The target is an ASCH domain-containing protein from unclassified Chloroflexota.

Target sequence: MAEAIVSPDGKLQITRHSIVYPTMGPKSVQGALKNLSTAPVSAEIVVEFYDEPGTPLGQSTGVFKDIAPGEIRLFDLWAERLPNMYEVESHKIISLRTIA

Starting nanobody, numbered sequentially: QVQLVESGGGVVQPGRSLRLSCAASGSISSIQQMGWYRQAPGKQRELVASILTGGSFTNYADSVKGRFTISRDNSKNTMYLQMNSLKPEDTAVYYCYASTQIRIPEGRYEQYQYWGQGTQVTVSS

Predicted starting complex, target first:
Amino acid sequence: MAEAIVSPDGKLQITRHSIVYPTMGPKSVQGALKNLSTAPVSAEIVVEFYDEPGTPLGQSTGVFKDIAPGEIRLFDLWAERLPNMYEVESHKIISLRTIA
Amino acid sequence: QVQLVESGGGVVQPGRSLRLSCAASGSISSIQQMGWYRQAPGKQRELVASILTGGSFTNYADSVKGRFTISRDNSKNTMYLQMNSLKPEDTAVYYCYASTQIRIPEGRYEQYQYWGQGTQVTVSS
Repeated sequence: MAEAIVSPDGKLQITRHSIVYPTMGPKSVQGALKNLSTAPVSAEIVVEFYDEPGTPLGQSTGVFKDIAPGEIRLFDLWAERLPNMYEVESHKIISLRTIA
Repeated sequence: QVQLVESGGGVVQPGRSLRLSCAASGSISSIQQMGWYRQAPGKQRELVASILTGGSFTNYADSVKGRFTISRDNSKNTMYLQMNSLKPEDTAVYYCYASTQIRIPEGRYEQYQYWGQGTQVTVSS
């Protein structure tokens, strides 16, 4: 179970996130994003993927608009267009921020 | 374009059960997530339950955990909400929603949402 992450302005939280190994298709990071504030916010999540030794393989970015106060949104960010995407073994949420 | 059709709402006594259904049609191959929101008069809408189409990852509002269960029938593109032990505070219009994930330039993904018309659930003694 991955740790919770809070945006710098305190408005957004990723409450759960994990890498998933689907039978078909690219590996991905699935998780839950919550608006902690009292107003609608939009969010950007950046995930970085790594191979077994920990070498960065690339990033995926998700954009989530108009998240209502207290709303939880599920996300599924694919590891795509990586030259060695079959070597993905781990991930990190490297950015969570509010956007316009 | 995705179209969503809800069914299963109604009036029931406290402690009883209802099962809501949501059938999806249209551009359904792009659906990433389905779920239920509800809105009571004078309140903001709130997420009740949601499920990712590519896995078993689910989420529930704290107020419904242990009483409500979301599930999907992949062969019918239909999502269900089993609502047990209903309480008066569950009274609301329940909306089915689906979200799609669209790839946009530079390895980015944007999420779009589609909504059903809503179905009334009334729990009263």

All structures here are predicted, and every binding outcome is computed from them rather than measured.

Problem: In the binder, L52 rests against target Q30, L74 and D76, while Y109 pairs backbones with target T61 and V63 and hydrogen-bonds to E80. How does L52T/Y109F fare?

Solution: It ranks worse than the starting design, which remains the baseline. No reliable pose emerges, so either the smaller side chain at 52 or the missing hydroxyl at 109 could be responsible.

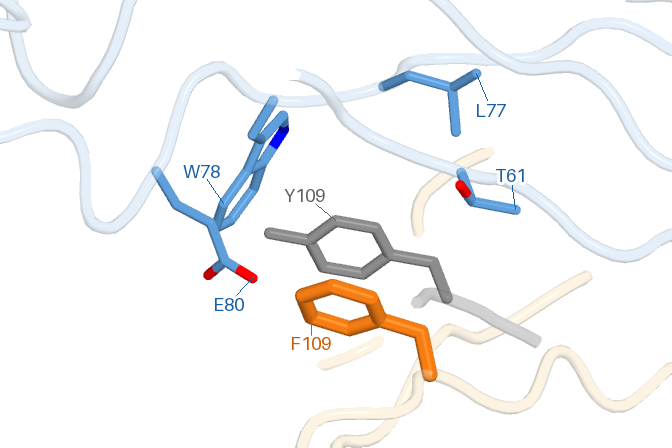
Y109F laid onto the baseline pose, with the old side chain gray, the new one orange and target T61, L77, W78 and E80 blue. Only one of the repeated predictions is pictured each time, with dashes for its possible hydrogen bonds; only those that persist from model to model count as bonds in the text.

Problem: Binder G55 has no steady partner, while Y109 meets target T61, V63 and E80. What does G55D/Y109A do?

Solution: Computed binding goes down, and the mutant's placement is uncertain. Losing the tyrosine side chain may again matter, but neither mutant isolates it.

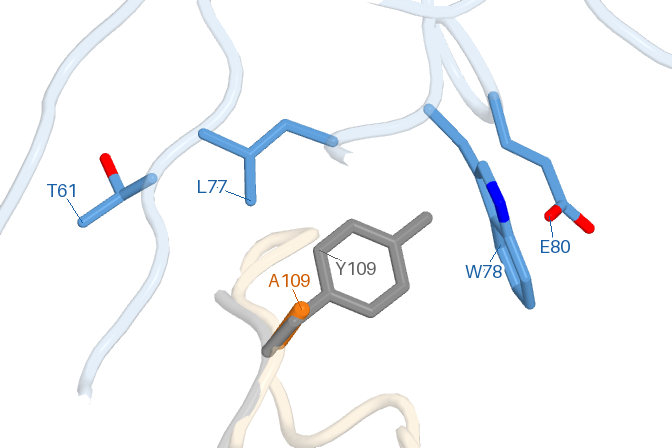
Y109A with target T61, L77, W78 and E80.

Problem: Binder F57 covers target R16, Q30, G31 and L74; binder E110 touches target V63 and forms a salt bridge with K65. What follows from F57N/E110W?

Solution: Predicted binding is weaker. The new contacts cannot be assigned with confidence, though losing either the ring's packing or the charge pair is a plausible cost.

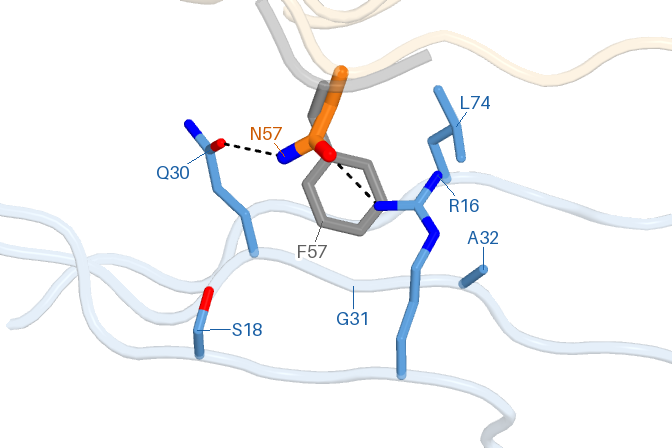
F57N with target R16, Q30, G31 and L74.

Problem: Binder Q113 lies against target R73 and hydrogen-bonds to it. How does Q113E compare?

Solution: It ranks about the same and is not kept. E113 forms a salt bridge with R73, but binder R103 loses its own with target E80, and packing on target I72 and L74 thins. These changes may cancel.

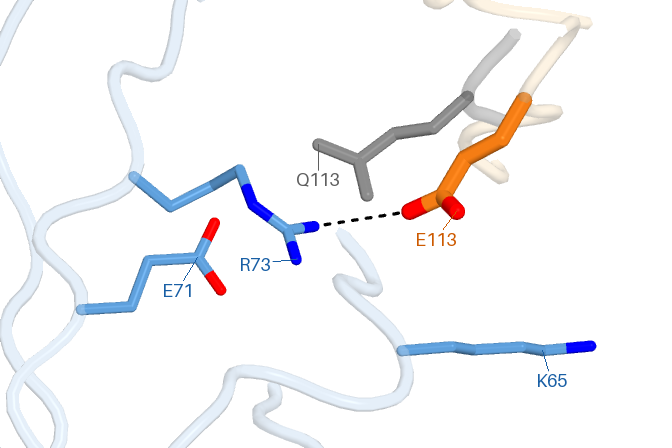
Q113E with target K65, E71 and R73.

Problem: G107, in the binder's CDR3 loop, shares a backbone hydrogen bond with target T61. What happens with G107V?

Solution: The mutant is predicted to bind more weakly, with no dependable pose. Branched valine may crowd the site or resist a backbone shape that glycine allows.

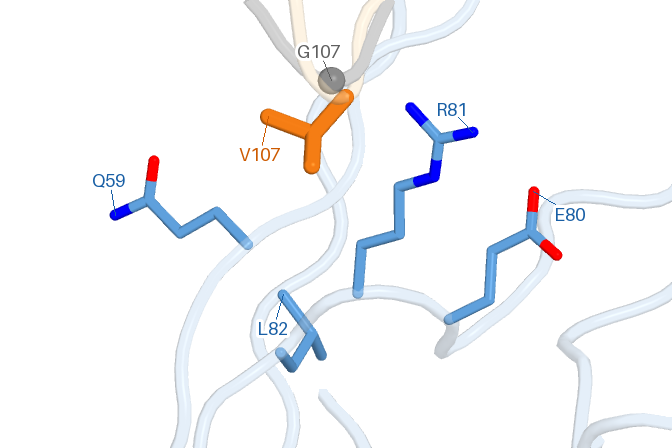
G107V with target Q59, E80, R81 and L82.

Problem: Binder Q111 pairs backbones with target V63, touches F64 and hydrogen-bonds to the backbone of L74. What is the effect of Q111E?

Solution: Computed binding goes up, making this the baseline. E111 keeps the V63 and F64 contacts and trades the L74 bond for a salt bridge with target R73. That pairing likely explains the gain, since the contacts lost elsewhere match those lost with Q113E.

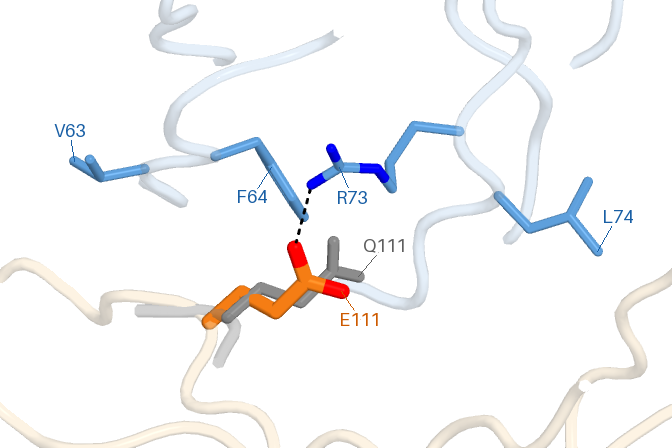
Q111E with target V63, F64, R73 and L74.

Problem: The backbone of binder T58, in CDR2, hydrogen-bonds to target R16. Where does T58S rank?

Solution: It is roughly level with the baseline, which stays. Serine keeps the backbone bond, so threonine's methyl group appears dispensable.

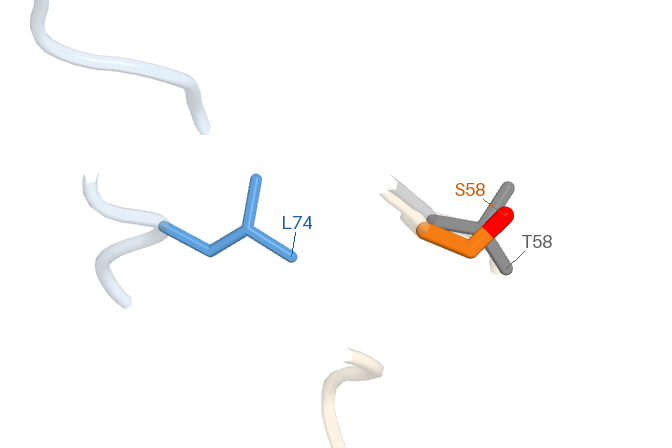
T58S with target L74.

Problem: Binder S29, in CDR1, only grazes target W78. What comes of S29T?

Solution: Predicted binding is essentially unchanged, and the mutation is dropped. T29 finds no lasting partner, suggesting a peripheral position.

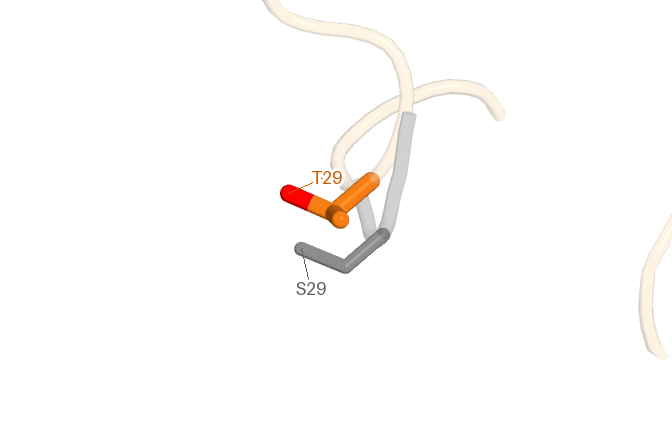
S29T, with no target residue near enough to draw.

Problem: Binder Q113 now makes only glancing contact with target R73. How does Q113F fare?

Solution: It ranks better and joins Q111E in the baseline. Phenylalanine also just brushes R73, so the contacts do not explain the gain.

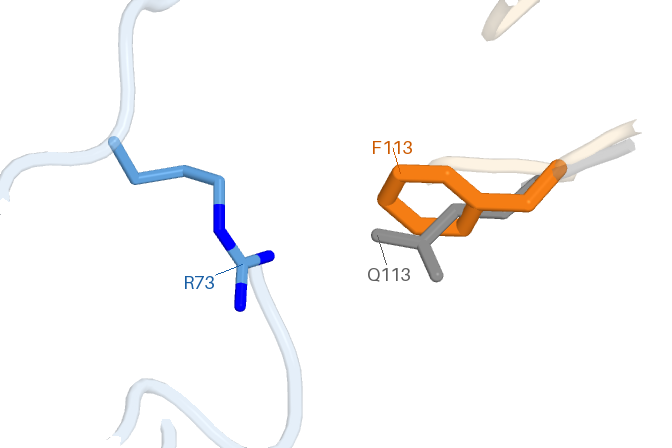
Q113F with target R73.

Problem: Binder Q32 hydrogen-bonds to the backbone of target D76, and binder G54 skims target V20 and Q30. What does Q32S/G54R do?

Solution: The mutant is predicted to bind more tightly, and both mutations carry forward. S32 has no steady contact. R54 lies against target P22 and W78, hydrogen-bonds to S28 and the P26 backbone, and forms a salt bridge with D76, while its own backbone bonds to Q30. Arginine's reach and many hydrogen-bond donors seem to suit this patch, though its contribution is not isolated.

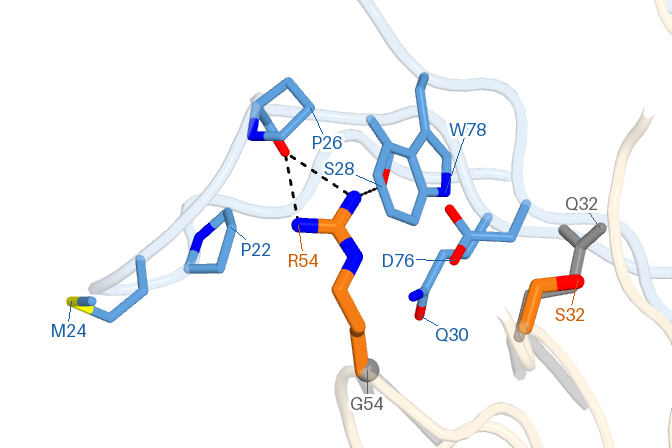
Q32S/G54R with target P22, M24, P26, S28, Q30, D76 and W78.

Problem: Binder I51 scarcely reaches target L74, while binder E111 touches target F64 and pairs with R73. What follows from I51P/E111D?

Solution: Computed binding drops sharply, leaving no trustworthy pose. Proline may distort the start of CDR2, and the shorter aspartate may struggle to reach R73.

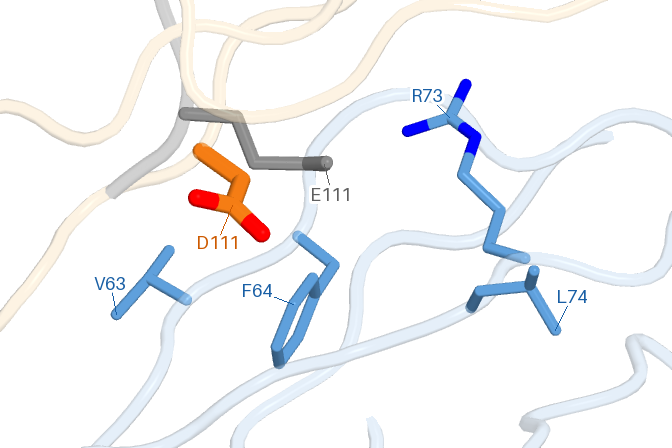
E111D with target V63, F64, R73 and L74.

Problem: Binder S50 and F113 lightly touch target L74 and R73, respectively. How does S50N/F113D compare?

Solution: It ranks worse. N50 meets target L74 and hydrogen-bonds to the I72 backbone, but D113 has no steady partner, and binder L47 and N59 lose their packing on target E71 and L74. Crowding at 50 or removal of the ring at 113 could be the cause.

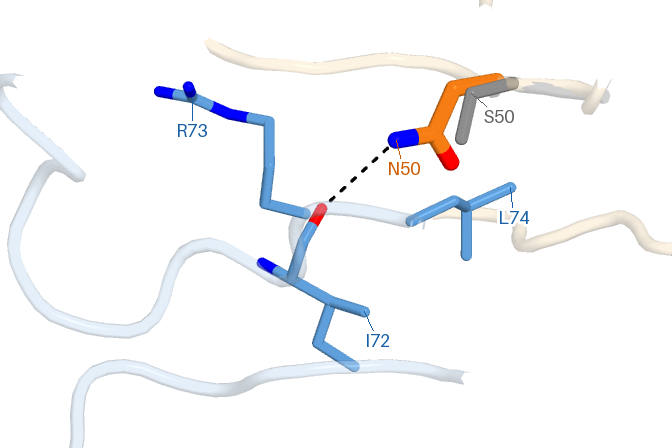
S50N with target I72, R73 and L74.

Problem: Binder L52 sits against target Q30, L74, F75 and D76, and binder F57 against target R16, Q30, G31 and L74. What happens with L52F/F57N?

Solution: Predicted binding is far weaker. F52 keeps the same partners, but N57 offers only a hydrogen bond to Q30, and binder R54 loses its bond to target S28. Lost packing at 57 is a likely factor, although F57N never appears alone.

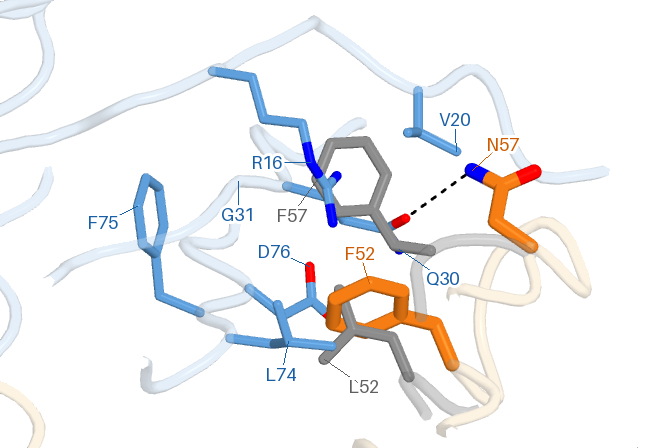
L52F/F57N with target R16, Q30, G31, L74, F75 and D76.

Problem: Binder Q33 touches target L74 and hydrogen-bonds to its backbone; binder R108 touches target T61 and forms a salt bridge with E44. What is the effect of Q33L/R108Y?

Solution: Computed binding goes down. Both new residues retain the packing, but the hydrogen bond and salt bridge vanish. Those losses apparently outweigh the bonds that binder R103 and G107 regain with target E80 and T61.

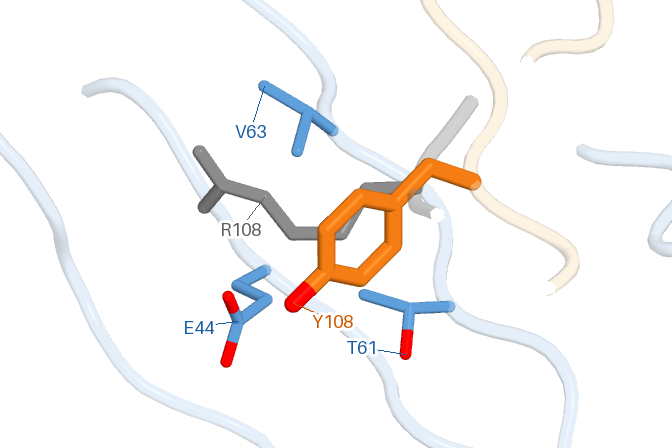
R108Y with target E44, T61 and V63.

Problem: Binder S50 is just within reach of target L74. Where does S50W rank?

Solution: It ranks far worse. Tryptophan presses on target I72 and L74, while binder N59 loses its packing on I72. The bulky ring probably disturbs an already close fit.

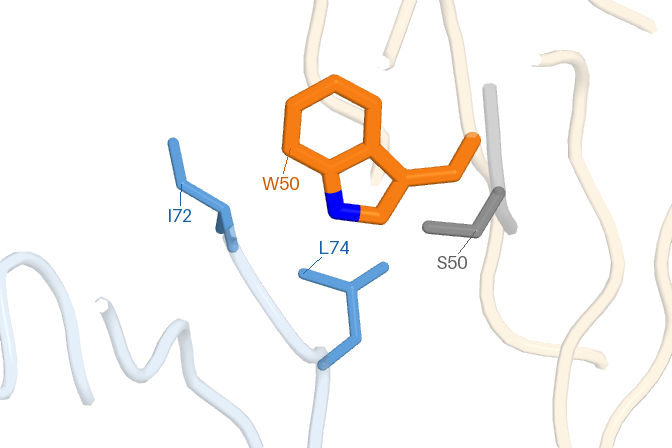
S50W with target I72 and L74.

Problem: Binder F57 contacts target R16, Q30, G31 and L74, and binder Q101 hydrogen-bonds to the backbone of target D76. What comes of F57M/Q101M?

Solution: Predicted binding is stronger, and the baseline takes both mutations. M57 keeps the ring's partners, M101 exchanges its hydrogen bond for packing on target F64, and binder E111 recovers its backbone bond with target V63. Flexible, nonpolar methionine may fit better at either site or both.

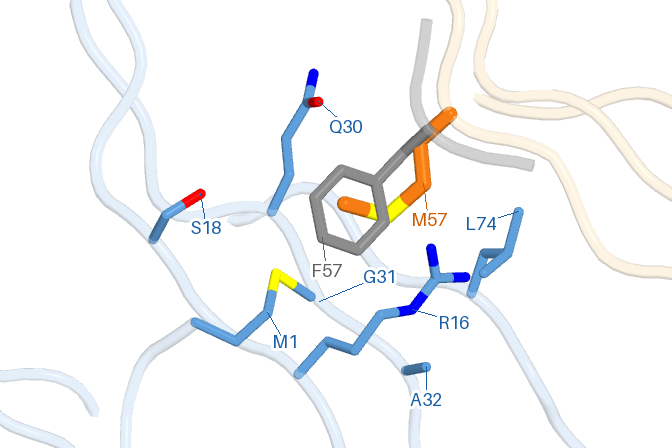
F57M with target R16, Q30, G31 and L74.

Problem: Binder S50 grazes target L74, while binder M57 spans target R16, Q30, G31 and L74. How does S50L/M57V fare?

Solution: The mutant is predicted to bind much more weakly. L50 meets target R73 and L74, but V57 reaches only L74, and binder N59 loses its hydrogen bond to the backbone of target I72. Extra bulk at 50 and shorter reach at 57 may both contribute.

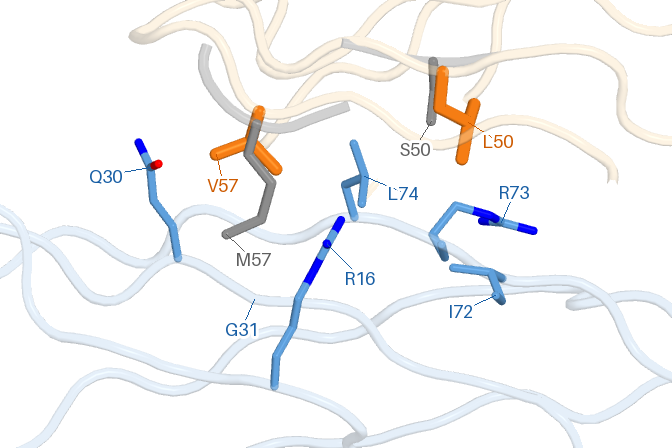
S50L/M57V with target R16, Q30, G31, I72, R73 and L74.

The best design carries Q32S/G54R/F57M/Q101M/Q111E/Q113F. It ranks far better than the start and has a confidently predicted interface.

Final sequence: QVQLVESGGGVVQPGRSLRLSCAASGSISSISQMGWYRQAPGKQRELVASILTRGSMTNYADSVKGRFTISRDNSKNTMYLQMNSLKPEDTAVYYCYASTMIRIPEGRYEEYFYWGQGTQVTVSS

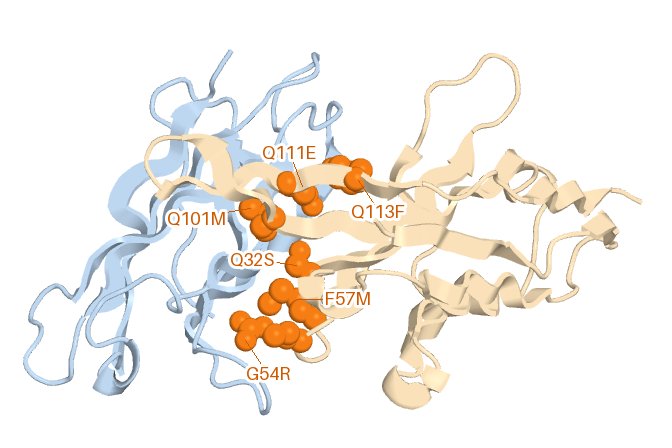
The final complex, with the target pale blue, the binder pale orange and side chains that differ from the start as orange spheres.

The predictions favor a binder that hydrogen-bonds to the target's exposed strand backbones and covers the side chains beside them. Binder Y109 and E111 pair with the strand holding target T61 and V63, while binder Q33 and N59 bond to the backbones of target L74 and I72. Nonpolar side chains supply the cover: binder L52 and a long residue at 57 around target Q30 and L74, and M101 on target F64. Phenylalanine is also preferred at binder 113, for reasons that remain unclear.

The favored design matches charges too, with binder E111 against target R73, binder E110 against target K65, binder R108 against target E44, and binder R54 reaching target D76 and the nearby loop. Of these, only E111 is supported by a single mutation, and offering R73 a glutamate from binder 113 brings no predicted gain.

The predictions argue most directly against bulk at binder S50 and valine at G107. Paired mutations add more tentative warnings against short side chains at 57, proline at 51, a shorter acid at 111, and replacing Q33, L52, R108, Y109 or E110.